The target is a tetratricopeptide repeat protein from Flavobacteriales, or possibly one domain of it: MQDVENLFLEVGKAIDERDLSGAKDLLEEILSIDPGYGRAHNHLGWIYETKIKDFERAKRHYELAIKFCKGTYPVAYVNYGYLLIEFGQLEEAEKVIDEGLKVKGADKATLYYQKGKIAEHRQNYVEALKTYQQSQKMNFNKDFHAMLLNEIERVQSKMSFWDKLRVKF

The starting binder is a nanobody, numbered sequentially along its chain: QVQLVESGGGLVQPGGRLRLSCAASGFTFSLASAQWYRQSPGTERELVAAINLRSDSTDYGDSVKGRFTISRDNAKTTVYLEMNSLKPEDTATYYCSAASRFLDYWGRGTQVTVSS

Here is the predicted structure of the unmutated complex.
Amino acid sequence: MQDVENLFLEVGKAIDERDLSGAKDLLEEILSIDPGYGRAHNHLGWIYETKIKDFERAKRHYELAIKFCKGTYPVAYVNYGYLLIEFGQLEEAEKVIDEGLKVKGADKATLYYQKGKIAEHRQNYVEALKTYQQSQKMNFNKDFHAMLLNEIERVQSKMSFWDKLRVKF
Amino acid sequence: QVQLVESGGGLVQPGGRLRLSCAASGFTFSLASAQWYRQSPGTERELVAAINLRSDSTDYGDSVKGRFTISRDNAKTTVYLEMNSLKPEDTATYYCSAASRFLDYWGRGTQVTVSS
């Protein structure tokens, strides 16, 4: 247990030094000792998603991160949600986001933002607007607030006359 | 060097109070959240408190709700855990964790012992 925790600290250092090959080797060493180390699965999923560009392996590792952390690890839900949305798996993304919203410590502002992205992708602009506004109410960070205003403005520019009447009532 | 360094642990009497600090340094990216976990020998690490660094949103483990408070400084480089009404069952190593959007990072922990 202490050995894998020390190795996991070294993963953070390797990523900061941009040694992603070394980080991946460390993560694989952790998993050879403890195949159920859920946070290592998350970080490996992130490397597969962002550097190796292997969607299927990234997806599998994010699933294992959620499973092995017994649904208590909020970061994995955010990562998995973004991955699924980027690759158009909207129904699965919605399920993952809804589960993530129940997790203690969840980044609810980001998860509601992701729900808004799904609604917008489905061209349900009334729902997208309401969901982005819900995300906004859960956030006091200045930069995230500004980003959400841009998202809201974009959705409003896509709304029909009928859509606009629906949100006023 | 990416680092999370916990401090403020120690020996305290039941009913006492402590304030833990977690100093974050060497990060070239913004942190989105921070958490405190604790672990006693022979048990799993458990979430004590979490704070979203992009909002005021906080969350607490059931056993510490109402007694512990997580907070942060304005620069988001230090996260605090104010512990009040301490009980012997709060004895544990307390770990700081911080997350970017994608990854989390951990400190080495600080010991808190509640004993008469």

The site spans several target helices and neighbouring loops. The binder's CDR3 lies against a helical surface bearing Arg39, His43, Trp46 and Tyr82, its CDR2 meets the loops around Asp107 and Phe140, and its framework reaches Glu5, Phe8 and Lys104. All structures and outcomes here are computed, not measured, so real binding may differ. Each step makes one swap in the parent sequence, the best design so far.

Problem. Up, down or flat: predicted binding after N52G, in CDR2?

Solution. Down, by a lot. The binder's Asn52 only grazes target Asp107, yet with glycine there is no reliable placement of the binder. So light a contact does not explain the loss, though glycine's flexibility may unsettle the loop.

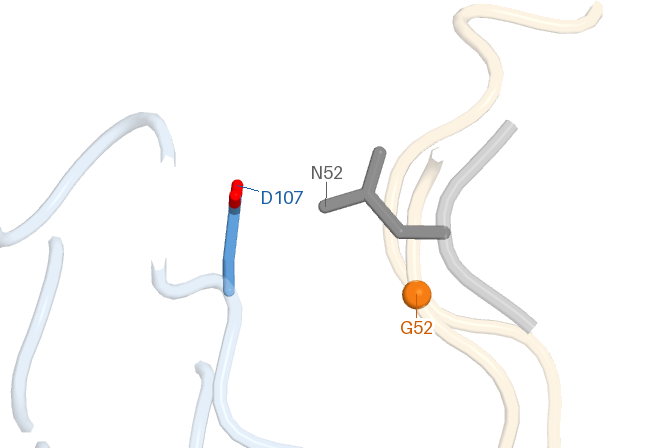
N52G near target Asp107, with the old side chain gray, the new one orange and target residues blue. Each close-up shows one of several predicted models, with close polar atoms joined by dashes; only those that persist from model to model count as bonds in the text.

Problem. Is Y105N, in CDR3, expected to harm or help the complex?

Solution. To harm it severely. The binder's Tyr105 rests on target Gly12, and the asparagine variant has no dependable pose. Glycine leaves an open patch on a helix, which a broad ring probably covers better than a short polar amide.

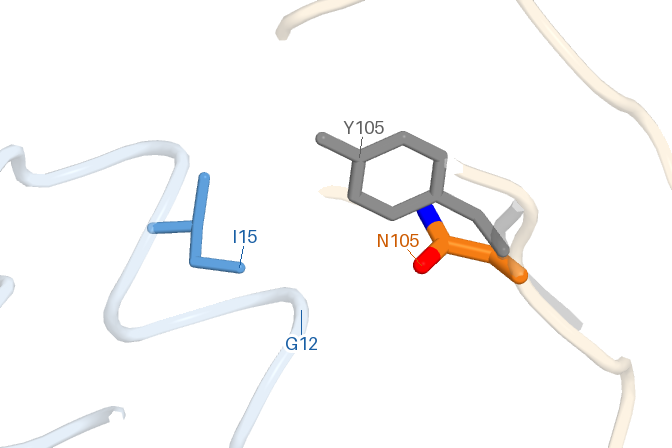
Y105N with target Gly12 and Ile15.

Problem. A colleague thinks S55T, in CDR2, binds more poorly than the parent sequence. Does the prediction agree?

Solution. Yes, emphatically. The binder's Ser55 just brushes target Met138 and Phe140, and with threonine the complex becomes uncertain. Threonine keeps the hydroxyl, so its added methyl branch may be the difficulty.

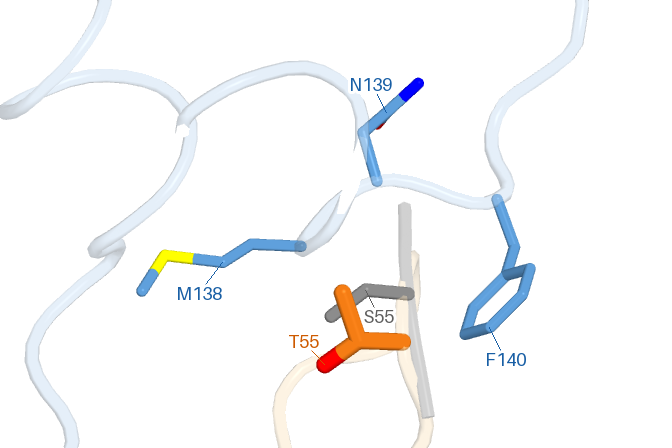
S55T beside target Met138, Asn139 and Phe140.

Problem. How should R54K, in CDR2, rank against the parent sequence in predicted binding?

Solution. Far below it. The binder's Arg54 forms a salt bridge with target Asp107, hydrogen-bonds to Thr110, pairs backbone to backbone with Phe140, and lies against Asn141 and Phe144. Lysine keeps the charge but yields no trustworthy pose, suggesting that arginine's flat, multiply bonding guanidinium group matters.

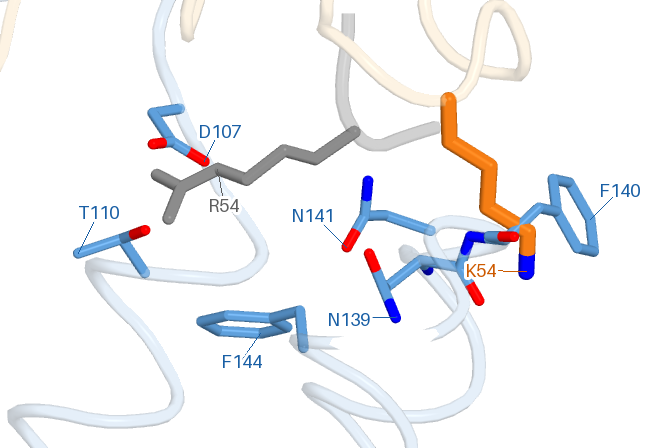
R54K, laid onto the earlier design's pose, with target Asp107, Thr110, Phe140 and Phe144.

Problem. Does S55L make the binder stick better in the model?

Solution. No, it does much worse. Leucine might seem suited to target Met138 and Phe140, which the binder's serine hardly reaches, but no convincing complex emerges. Since threonine also fares badly, this position probably tolerates little extra bulk.

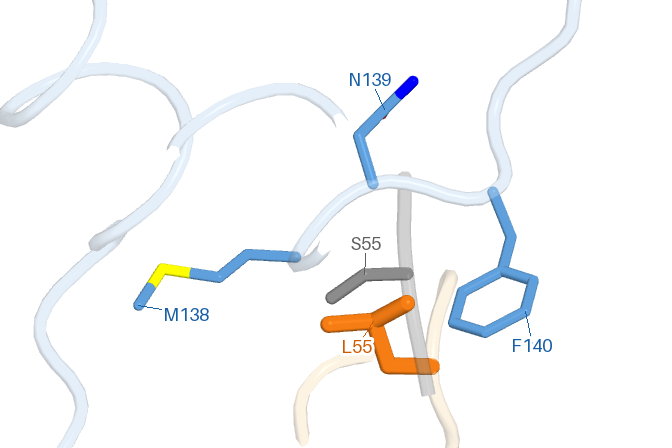
S55L beside target Met138, Asn139 and Phe140.

Problem. Would R101T, in CDR3, be expected to outcompete the parent sequence?

Solution. Yes, plausibly it would. The binder's Arg101 leans on target Tyr82, whereas threonine lightly touches Val75, Val78, Asn79, Tyr82 and Thr110. Nearby, binder Asp104 gains a side-chain hydrogen bond to target His43. A compact, neutral residue may let the loop settle more comfortably on this partly hydrophobic patch. R101T joins the parent sequence.

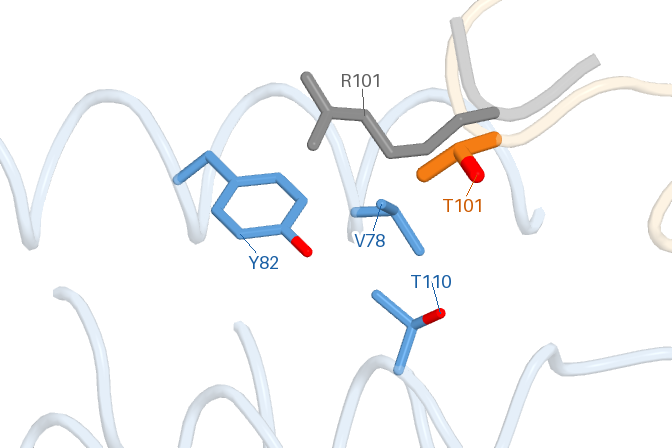
R101T with target Val78, Tyr82 and Thr110.

Problem. Does predicted binding rise, fall or hold with N52P?

Solution. It falls. The binder's Asn52 skims target Ala106, Asp107 and Lys108, while proline sits against Gly105. Binder Asp56 gains contact with target Phe140, but binder Asp104 loses its new bond to His43. With both flexible glycine and rigid proline doing worse, asparagine may support a particular loop shape.

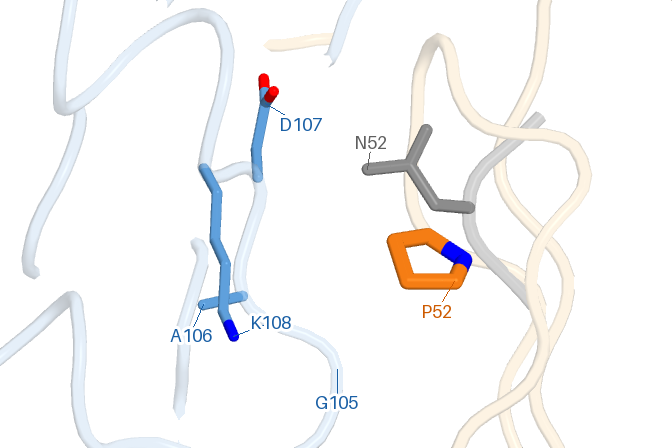
N52P near target Gly105, Ala106, Asp107 and Lys108.

Problem. Is T101D helpful or harmful to the modelled complex?

Solution. Very harmful. The light contacts of the binder's Thr101 give way to an interface that cannot be placed with confidence. Aspartate is similar in size, so smallness is not enough. Its charge is probably unwelcome beside target Val78 and near the acidic Asp107.

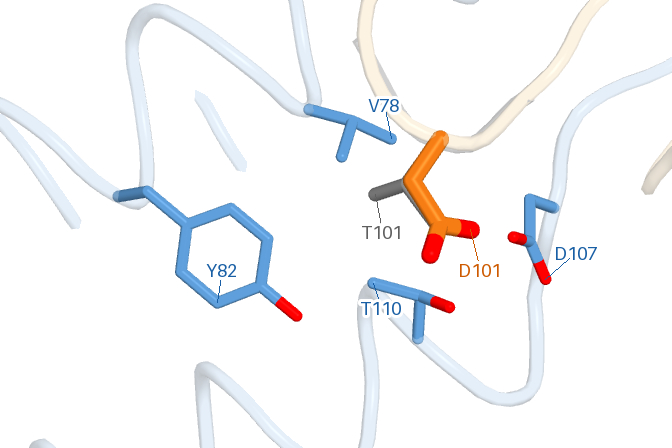
T101D with target Val78, Tyr82, Asp107 and Thr110.

Problem. My colleague expects F102H, in CDR3, to weaken binding. Does the model bear that out?

Solution. No, it predicts stronger binding. Like phenylalanine, the binder's His102 packs against target Trp46 and Tyr82 and bonds through its backbone to Asn42 and Asn79. Packing against Asn79, however, becomes a side-chain hydrogen bond. A polar ring seems to suit this mixture of aromatic and amide neighbours. F102H is carried forward.

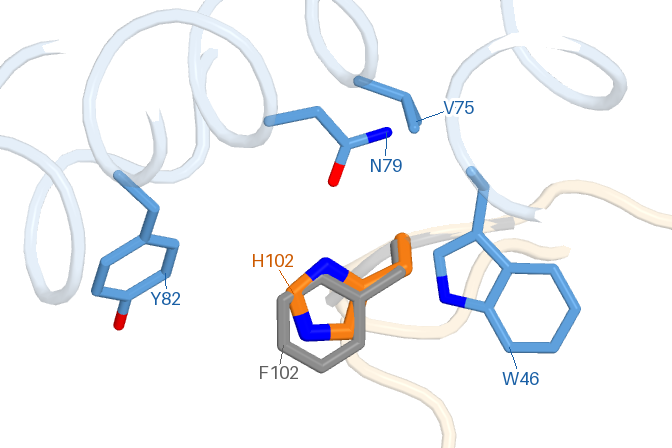
F102H with target Trp46, Val75, Asn79 and Tyr82.

Problem. Where does L31F, in CDR1, rank against the parent sequence in predicted binding?

Solution. About level. Neither leucine nor phenylalanine at binder position 31 makes lasting contact with the target, which likely explains the indifference. Binder Val2 picks up contact with target Lys13 without a clear benefit, and Leu31 stays.

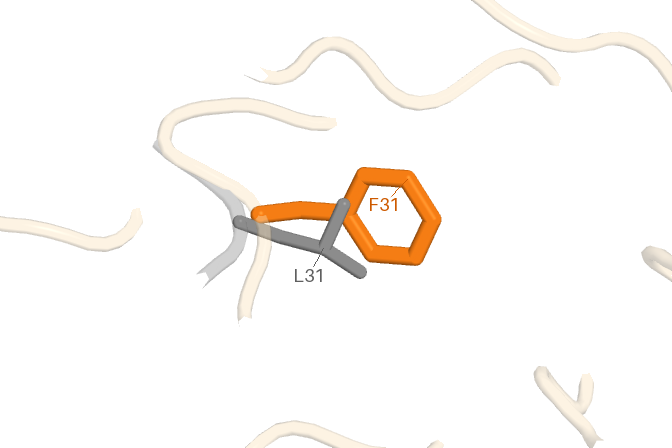
L31F, with no target residue close enough to be drawn.

Problem. Is L103V, in CDR3, predicted to tighten the binder's hold?

Solution. Yes, it improves it. The binder's Val103 contacts the same target residues as leucine: Ile15, His43 and Trp46. The differences lie elsewhere, as binder Thr28 gains backbone and side-chain hydrogen bonds with target Asp16, while binder Arg45 loses packing against Glu5. The shorter side chain may let CDR1 draw closer to the target. L103V enters the parent sequence.

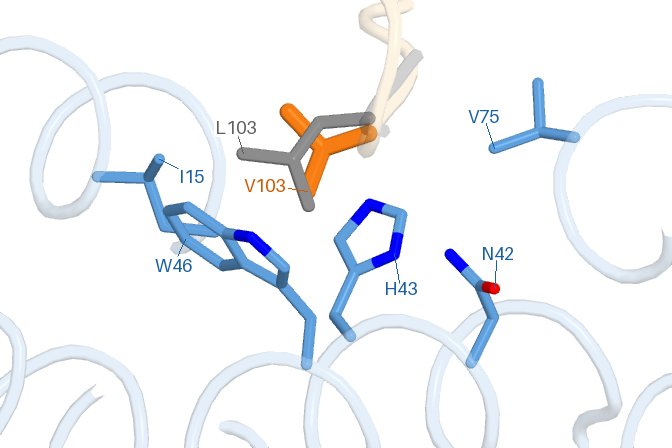
L103V with target Ile15, His43 and Trp46.

Problem. Would T28R, in CDR1, beat the parent sequence in a modelled contest for the target?

Solution. No, it would likely lose heavily. The binder's Thr28 hydrogen-bonds to target Asp16 and Arg18. Arginine could in principle pair with Asp16, but scarcely reaches it, and binder Phe29 loses its packing on Ile15, Asp16 and Arg18. A long, positive side chain beside target Arg18 probably pushes this stretch away.

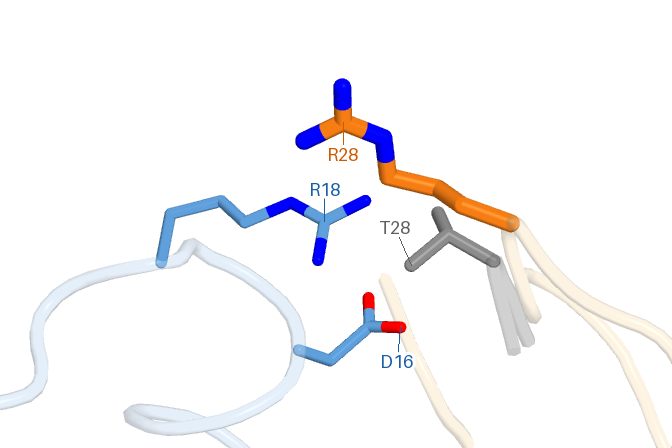
T28R with target Asp16 and Arg18.

Problem. Which way, if any, does F27H in CDR1 move predicted binding?

Solution. Sharply down. The binder's Phe27 has only a glancing contact with target Asp16, yet histidine leaves the pose unresolved. The contacts do not account for this. Phenylalanine here often packs into the nanobody itself, so it may brace CDR1.

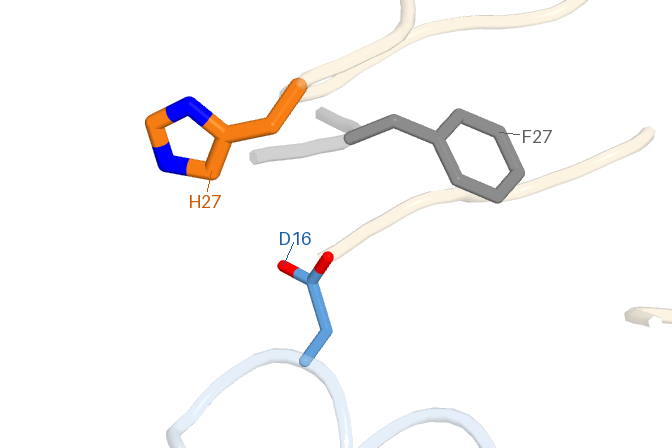
F27H, laid onto the earlier design's pose, near target Asp16.

Problem. Should N52D help or hurt the complex, according to the model?

Solution. It hurts. The binder's Asn52 lightly touches target Ala106 and Asp107, and aspartate puts a negative charge close to the latter. Binder Ser55 gains packing on target Met138, but Thr28 and Phe29 lose some of their hold on target Asp16 and Ile15. Repulsion is a likely cause here, though the glycine and proline results suggest that asparagine offers more than neutrality.

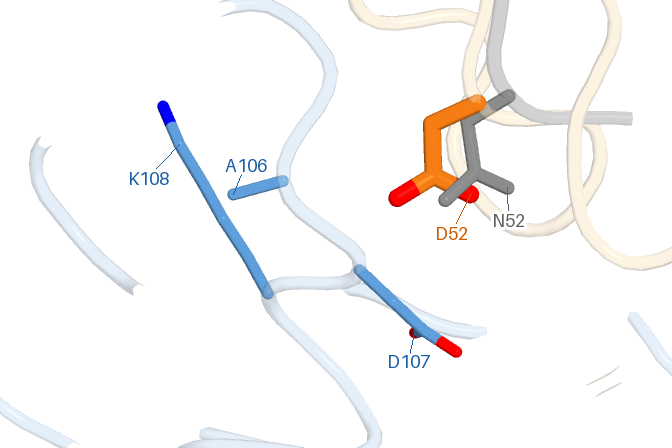
N52D near target Ala106, Asp107 and Lys108.

Problem. A colleague suspects that D104T, in CDR3, binds less well than the parent sequence. Is that the prediction?

Solution. Yes, by a wide margin. The binder's Asp104 forms a salt bridge with target Arg39 and hydrogen-bonds to His43 and Tyr73. With threonine, no credible pose remains. A lone hydroxyl presumably cannot replace a carboxylate that supplies both the charge and the hydrogen-bond acceptors.

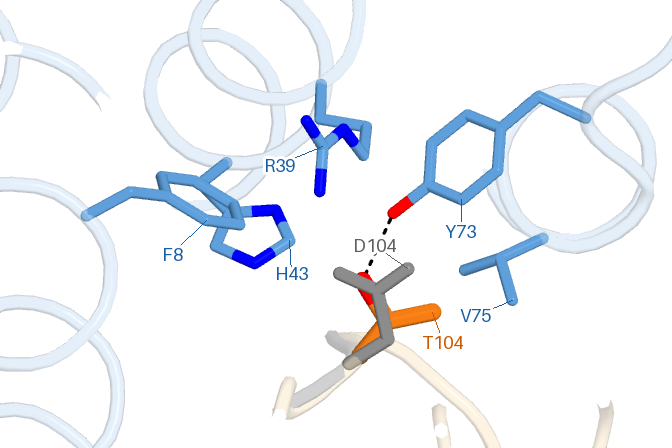
D104T with target Phe8, Arg39, His43 and Tyr73.

The best design carries R101T, F102H and L103V, and is predicted to bind far better than the start, with a confidently modelled interface: QVQLVESGGGLVQPGGRLRLSCAASGFTFSLASAQWYRQSPGTERELVAAINLRSDSTDYGDSVKGRFTISRDNAKTTVYLEMNSLKPEDTATYYCSAASTHVDYWGRGTQVTVSS

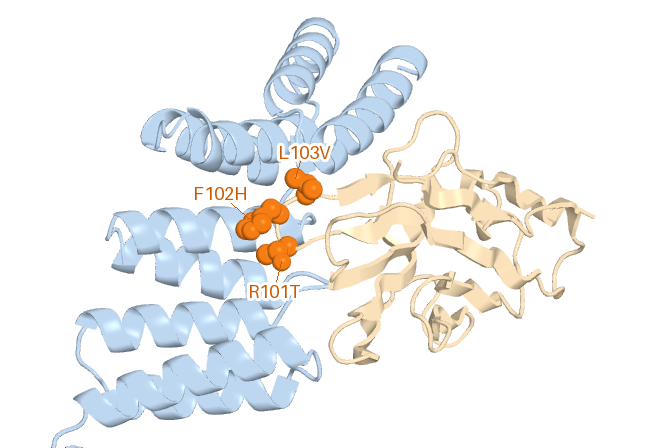
The whole final complex, with the target pale blue, the binder pale orange and the side chains that differ from the start as orange spheres.

For this target, the predictions favor a CDR3 fitted closely to the helices. That means a compact, neutral threonine at binder position 101, a hydrogen-bonding ring at 102 beside target Trp46, Asn79 and Tyr82, and a short hydrophobic side chain at 103 against Ile15, His43 and Trp46. They also favor aspartate at 104 for target Arg39 and a broad aromatic ring at 105 over Gly12.

On either side, the model prefers binder Arg54 paired with target Asp107, and binder Thr28 bonded to Asp16 and Arg18, with Phe29 packed alongside. Framework contacts, including binder Trp106 on target Phe8 and binder Asp62 with target Lys104, complete the interface but are untested by any swap.

The predictions argue against negative charge at binder positions 52 and 101, extra bulk at 55, arginine at 28, and even the seemingly mild lysine at 54. They also favor keeping the binder's Phe27, Asn52 and Ser55, which hardly touch the target yet accept none of the replacements tried.